Mutating an antibody Fv against a bacterial DUF4160 domain-containing protein

The target, a DUF4160 domain-containing protein: MAKVLREQGFRAVVYPNDHRPAHVHVIEAESEAVFDLHCPGGPPALRENYGFSRQDLRKIETILSRQITDICERWRAIHGAA

The starting Fv, heavy and light variable domains: VH: EVQLVESGGGLVQPGGSLRLSCATSGYTSNIVYTHWVRQAPGKGLEWVASIDTYDGETNYNQRFKGRFTISLDKSKRTAYLQMNSLRAEDTAVYYCASQDADGNSYWGQGTLVTVSS VL: DIQMTQSPSSLSASVGDRVTITCRASQSINLIRGKLLHWYQQKPGKAPKVLISYADKLQSGVPSRFSGSGSGTDFTLTISSLQPEDFATYYCQHNDAEYWTFGQGTKVEIK

Backbone model:
Amino acid sequence: MAKVLREQGFRAVVYPNDHRPAHVHVIEAESEAVFDLHCPGGPPALRENYGFSRQDLRKIETILSRQITDICERWRAIHGAA
Amino acid sequence: EVQLVESGGGLVQPGGSLRLSCATSGYTSNIVYTHWVRQAPGKGLEWVASIDTYDGETNYNQRFKGRFTISLDKSKRTAYLQMNSLRAEDTAVYYCASQDADGNSYWGQGTLVTVSS
Amino acid sequence: DIQMTQSPSSLSASVGDRVTITCRASQSINLIRGKLLHWYQQKPGKAPKVLISYADKLQSGVPSRFSGSGSGTDFTLTISSLQPEDFATYYCQHNDAEYWTFGQGTKVEIK
């Protein structure tokens, strides 16, 4: 697995045995969420949530949206075309 | 095949400095981290540091706080370990290891660092 | 910080024996990130080599007598029928991508 972003205490990672469509796991403490990236330009969309509040999910979506081009390039470098 | 070659090991006096190099060749499109790992004579493996090959973020074993610095020259496909204020207990074989996104690791042969007066 | 504790620190066994090495993490490994534990073999004078990734994924070219199992904090490496070439030291590793932690190692001697 590879870290693709760390910001405001959140860590976004890409898992090795990826199934399309392109997605990331966002982790903080014991909470985790899965976002579909919708590469190349987003918008990122919540797929699964384990423990994040609605306010945290909005922060995460904003962070991912701001960096979506970079994150999609990293995902493609790891797994190939989305 | 990914191949890693460490260099820069040798004999150094306590308090001295040394820079290790790790040159990577071969197919490397999936390498996401480079790590340094050391092994003192007769001892186990000890993780030293890592660098993210994409954004250059570094992480360290706190045991080496402020003495060791990992860096990467992407254009040369070469990672470095700068070691300062060396002590006798830093005597070890130093390995570099590249890590792909699948968690596989690729190791060099190691370079011996001896810290002795 | 996660610490990895191996047991035993050393063992002696005969060719053909079933050998089991255990590794305990100081806290549970995150289930969503999978089982972030790998097993390494190191022969004298050589670099370590990955045998098993993600607790139970056998690496290419590794004999099927090697297997891994476990989850959470407790993990096991098994050699179902020990061979002379399996004389080595075995390490477990927590691999949280950018951070690595090794167990202290288990030396396997064949008698």

The site combined the target's basic K3, R6, R11 and R74 with packing surfaces at M1, A2, Y15, P16, E32, Y50 and I78. Binder residues are marked heavy or light throughout, and numbering is sequential along each chain rather than by an antibody scheme. All structures were modelled, and all binding effects were predicted from them, not measured. Each candidate was compared with the parent sequence, the best design up to that point.

1. The first mutation was Y to T at heavy position 54, in CDR-H2, where the tyrosine lay against target R74. The candidate was predicted to underperform the parent sequence. It gave no reliable pose, but threonine may have been too short to replace the ring's packing.

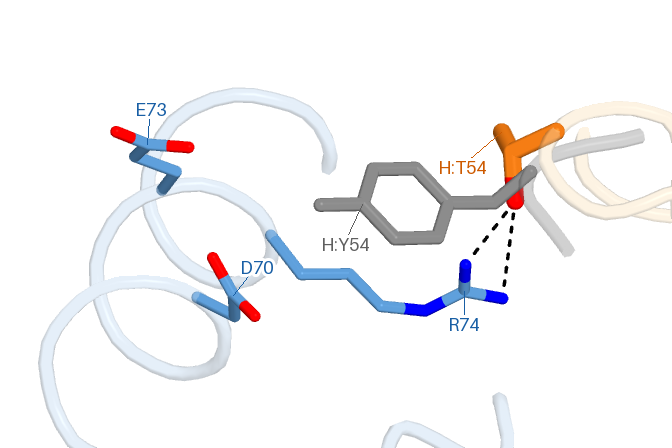
Y (gray) to T (orange) at heavy position 54, with target D70, E73 and R74 in blue. Only one of the repeated predictions is pictured each time, with dashes for its possible hydrogen bonds; the text counts only contacts that most of the models share.

2. The same tyrosine against target R74 was changed from Y to M at heavy position 54. This candidate was expected to bind less strongly than the parent sequence. Its contacts were uncertain; a flexible chain perhaps held that spot less well than a rigid ring.

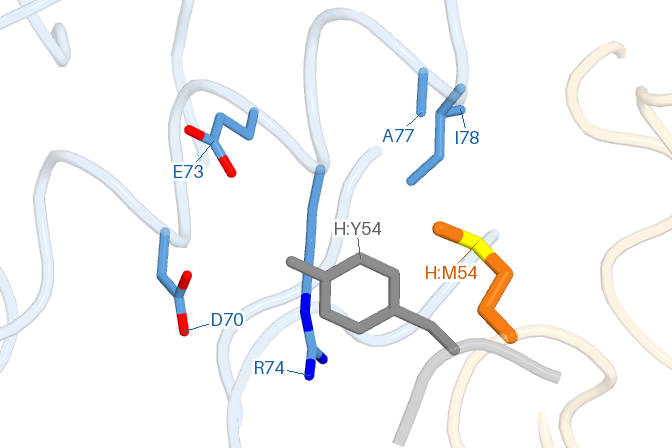
Y to M at heavy position 54, with target R74, A77 and I78.

3. Y to G at heavy position 33, in CDR-H1, replaced a residue that hydrogen-bonded to the backbone of target K3. The candidate showed poorer predicted binding. It could not be placed with confidence, but removing the side chain probably cost that bond and loosened the loop.

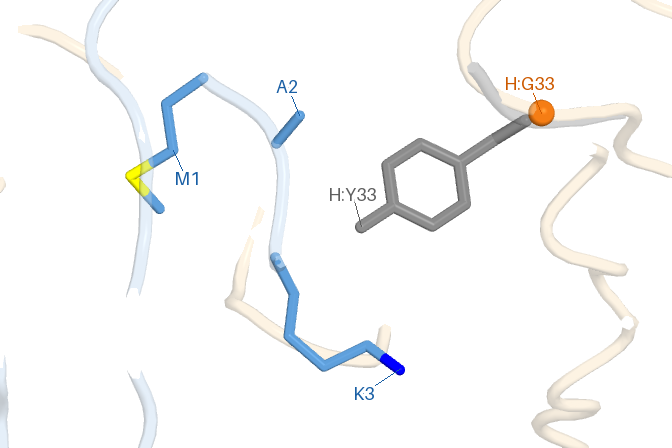
Y to G at heavy position 33, overlaid on the parent pose, with target M1, A2 and K3.

4. Y to F at heavy position 54 took the hydroxyl off the ring that met target R74. Compared with the parent sequence, the candidate lost predicted affinity. No dependable pose emerged, so a role for the hydroxyl in this background could only be inferred.

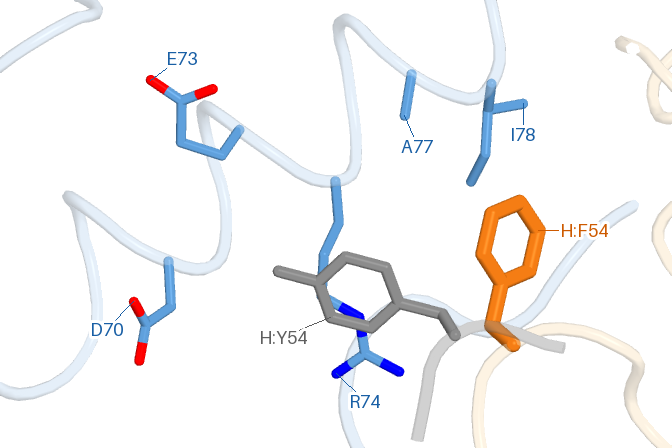
Y to F at heavy position 54, with target E73, R74 and A77.

5. E to P at light position 98, in CDR-L3, replaced a glutamate salt-bridged to target R6 and R11. The candidate showed reduced binding in the model. Its geometry was unresolved, but proline cannot pair with arginine's charge and may also have distorted the loop.

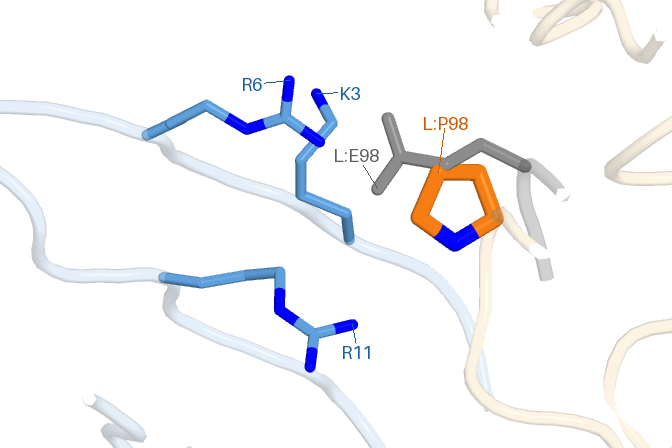
E to P at light position 98, with target K3, R6 and R11.

6. E to K at light position 98 reversed the charge facing target R6 and R11. In the model, this appeared to leave the Fv worse at binding. No pose was trustworthy, though losing the acid was a plausible cause shared with proline, and lysine may have added repulsion.

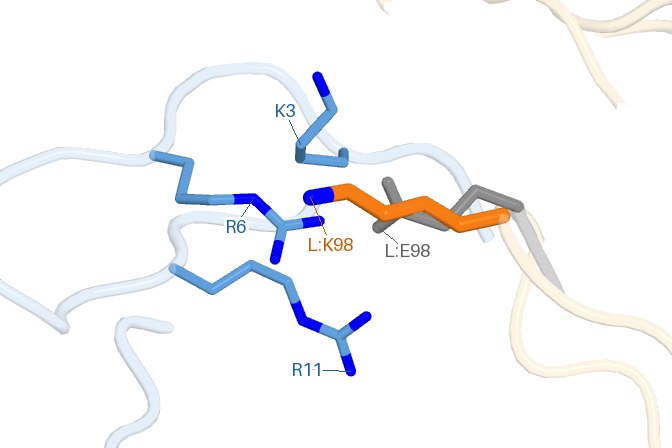
E to K at light position 98, overlaid on the parent pose, with target K3, R6 and R11.

7. I to M at light position 32, in CDR-L1, altered a side chain resting on target E32 and Y50. The candidate was predicted to perform about like the parent sequence, which was retained. Its contacts were uncertain, but one uncharged, hydrophobic chain presumably served as well as the other.

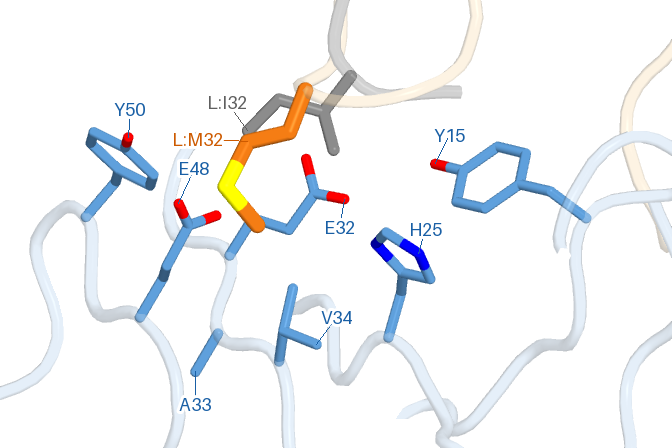
I to M at light position 32, with target E32, E48 and Y50.

8. D to I at heavy position 55, in CDR-H2, replaced an aspartate salt-bridged to target K3. The candidate was computed to bind less strongly than the parent sequence. It had no convincing pose; the likely cost was an unmatched positive charge on the target.

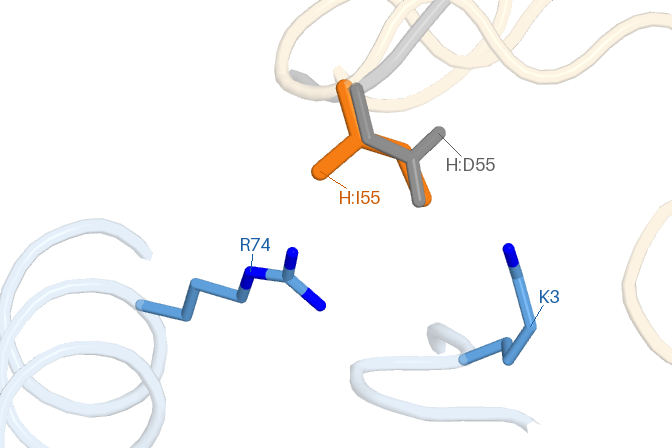
D to I at heavy position 55, overlaid on the parent pose, with target K3 and R74.

9. G to F at light position 34, in CDR-L1, put a ring where glycine had made no consistent target contact. The candidate showed far better predicted binding and became the parent sequence. Light F34 packed against target Y15 and P16, probably burying surfaces well suited to an aromatic partner. Elsewhere, heavy Y54 reached target A77 and light L31 reached target I27, while heavy E57 lost its salt bridge to target R6 and heavy A101 left target I78.

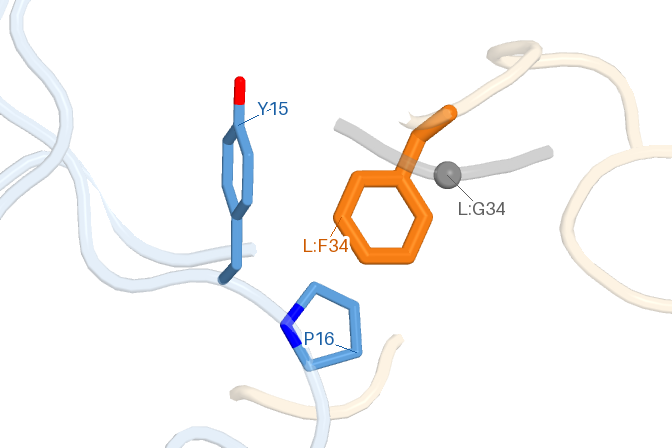
G to F at light position 34, with target Y15 and P16.

10. A to D at light position 97, in CDR-L3, changed an alanine that touched target M1. Relative to the parent sequence, predicted affinity fell. The aspartate kept that contact and added a salt bridge to target R11, so the contacts did not explain the loss. Crowding an acid between light D96 and E98 was one possible cost.

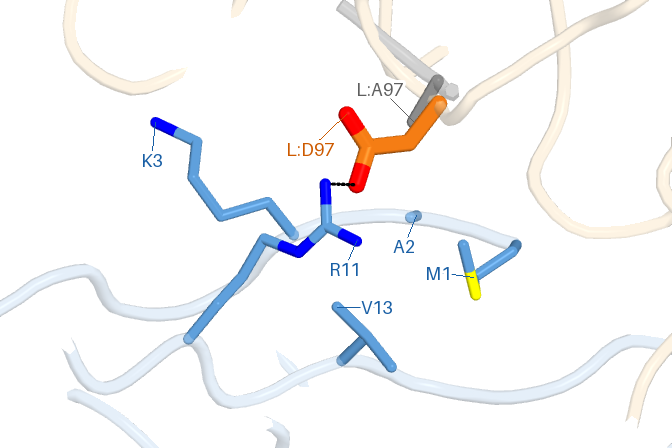
A to D at light position 97, with target M1 and R11.

11. I to R at light position 32 introduced a charge where isoleucine lay on target E32 and Y50. The candidate showed improved binding in the model and was carried forward. Arginine still packed against target Y50 and formed salt bridges with target E32 and E48, although heavy D55 lost its bridge to target K3. Matching this acidic patch probably supplied what neutral methionine had not.

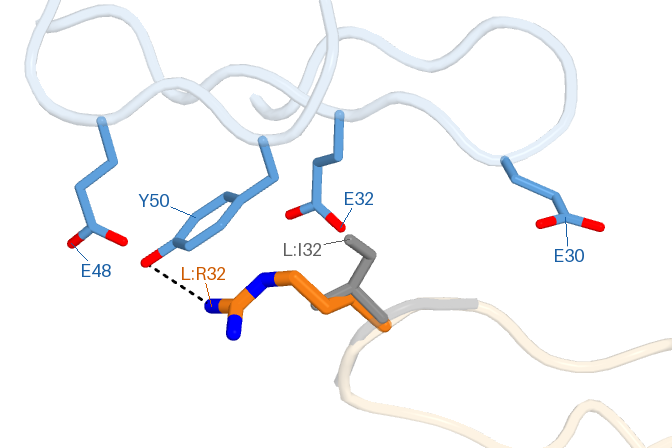
I to R at light position 32, with target E30, E32, E48 and Y50.

12. S to G at heavy position 29, in CDR-H1, removed a side chain from a residue that only grazed target A77 and I78. In the model, the Fv appeared no better or worse at binding, and the parent sequence stayed. Glycine still brushed target A77, suggesting a peripheral position with little to lose.

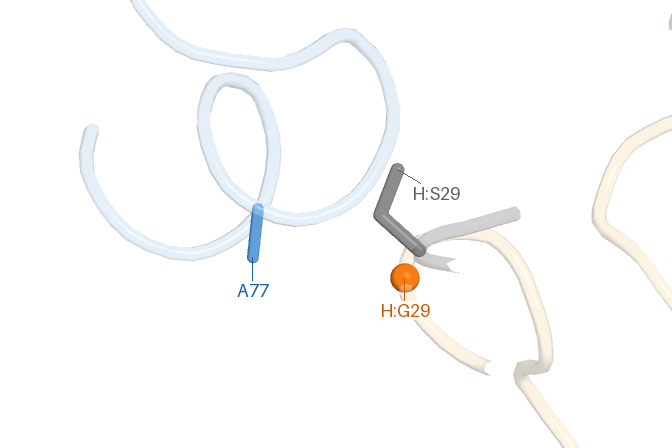
S to G at heavy position 29, with target A77.

13. L to Y at light position 36, in CDR-L1, enlarged a residue in marginal contact with target M1. The candidate was predicted to underperform the parent sequence by a wide margin. Without a reliable pose the cause was unclear, though the ring may have crowded the interface or its own loop.

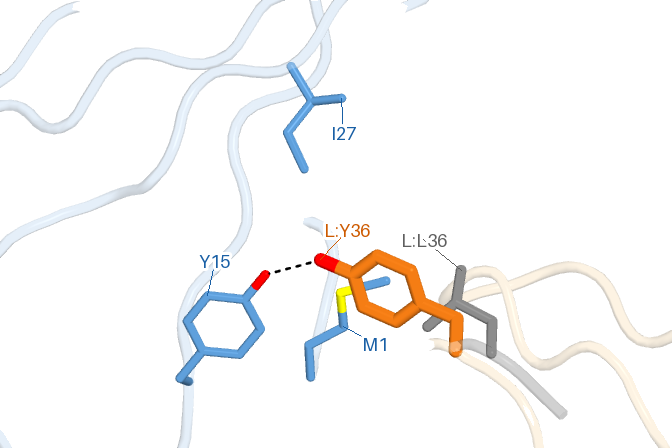
L to Y at light position 36, with target M1, Y15 and I27.

14. D to L at heavy position 52, in CDR-H2, replaced an aspartate that had originally paired with target K3 but had no stable target contact in the parent sequence. The candidate was expected to bind far less strongly. Leucine scarcely reached target K3, and light E98 gained a salt bridge to that lysine. These contacts did not account for the loss; the aspartate may have supported the loop or offset nearby positive charge.

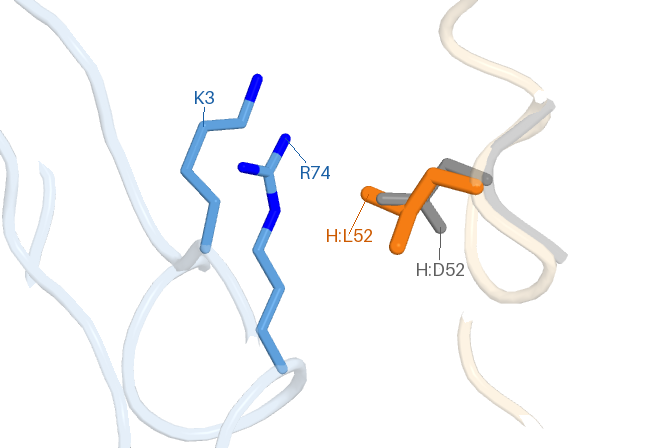
D to L at heavy position 52, with target K3 and R74.

15. D to Y at light position 96, in CDR-L3, replaced an aspartate salt-bridged to target R11. The candidate showed far poorer predicted binding. Tyrosine found no lasting partner, and light L31, R32 and A97 lost their packing against target Y15, Y50 and M1, respectively. Salt bridges returned from heavy D52 and D55 to target K3 and from heavy E57 to target R6, apparently without compensating. The aspartate probably helped anchor the light chain.

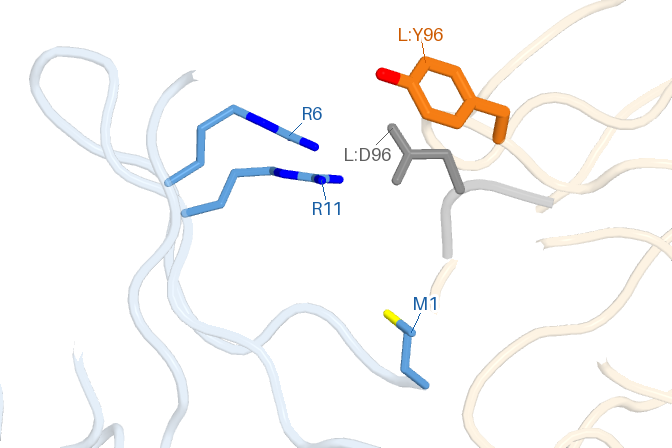
D to Y at light position 96, with target M1, R6 and R11.

16. V to I at heavy position 32, in CDR-H1, added a carbon to the side chain against target A2. Compared with the parent sequence, the candidate lost predicted affinity. Isoleucine kept the contact, heavy D52 and D55 regained salt bridges to target K3, and a backbone hydrogen bond joined light D96 and target R11. Those gains left the result unexplained.

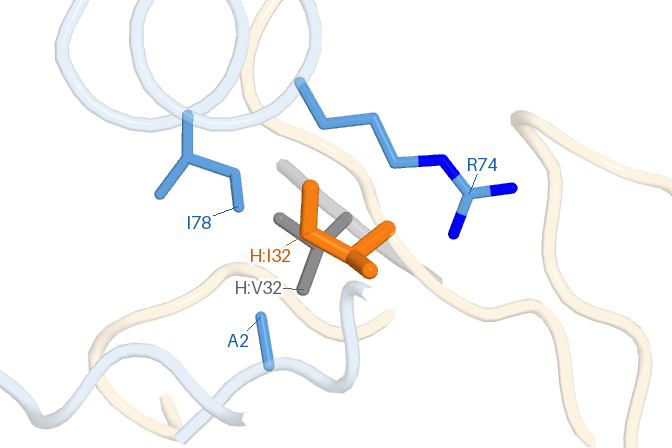
V to I at heavy position 32, with target A2, R74 and I78.

17. Y to I at heavy position 54 replaced the ring that now lay on target R74 and A77. The candidate showed improved predicted binding and became the parent sequence. Isoleucine kept the same partners. Light R32 gained packing against target I27 and a hydrogen bond to the backbone of target E30, and light F34 reached target M1. Light L31, R32 and A97 lost contact with target Y15, Y50 and M1, respectively. A compact, branched hydrophobe may have let the Fv settle differently. Threonine, methionine and phenylalanine had been tested before the light-chain mutations, however, so the benefit may have depended on that background.

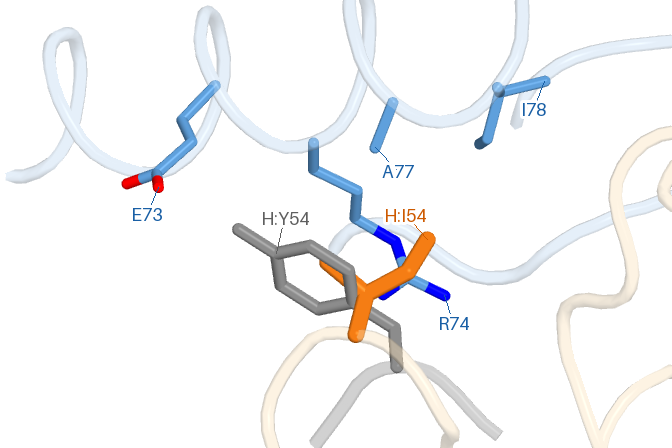
Y to I at heavy position 54, with target E73, R74, A77 and I78.

The best design overall: VH: EVQLVESGGGLVQPGGSLRLSCATSGYTSNIVYTHWVRQAPGKGLEWVASIDTIDGETNYNQRFKGRFTISLDKSKRTAYLQMNSLRAEDTAVYYCASQDADGNSYWGQGTLVTVSS VL: DIQMTQSPSSLSASVGDRVTITCRASQSINLRRFKLLHWYQQKPGKAPKVLISYADKLQSGVPSRFSGSGSGTDFTLTISSLQPEDFATYYCQHNDAEYWTFGQGTKVEIK

It combined G to F at light position 34, I to R at light position 32, and Y to I at heavy position 54. It was predicted to bind far better than the starting Fv, and its interface was modelled with confidence.

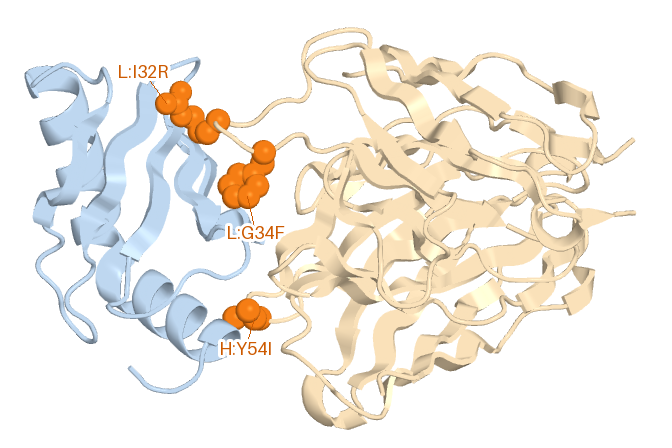
The final complex, with the target pale blue, the binder pale orange and the mutated side chains as orange spheres.

The predictions favored an aromatic ring at light 34 against target M1, Y15 and P16, which gave the largest gain, and arginine at light 32 beside target E32. With those present, they favored isoleucine over tyrosine at heavy 54, against target R74 and A77. They also favored acids facing the target's basic residues. In the final model, light D96 paired with target R6 and R11, light E98 with target R6, and heavy D52 and D55 with target R74. Heavy Y33 was worth keeping for its apparent hold on the backbone of target K3.

The predictions disfavored removing or reversing those negative charges, adding an acid at light 97, and adding bulk at light 36 or heavy 32. An extra salt bridge alone did not ensure better predicted binding.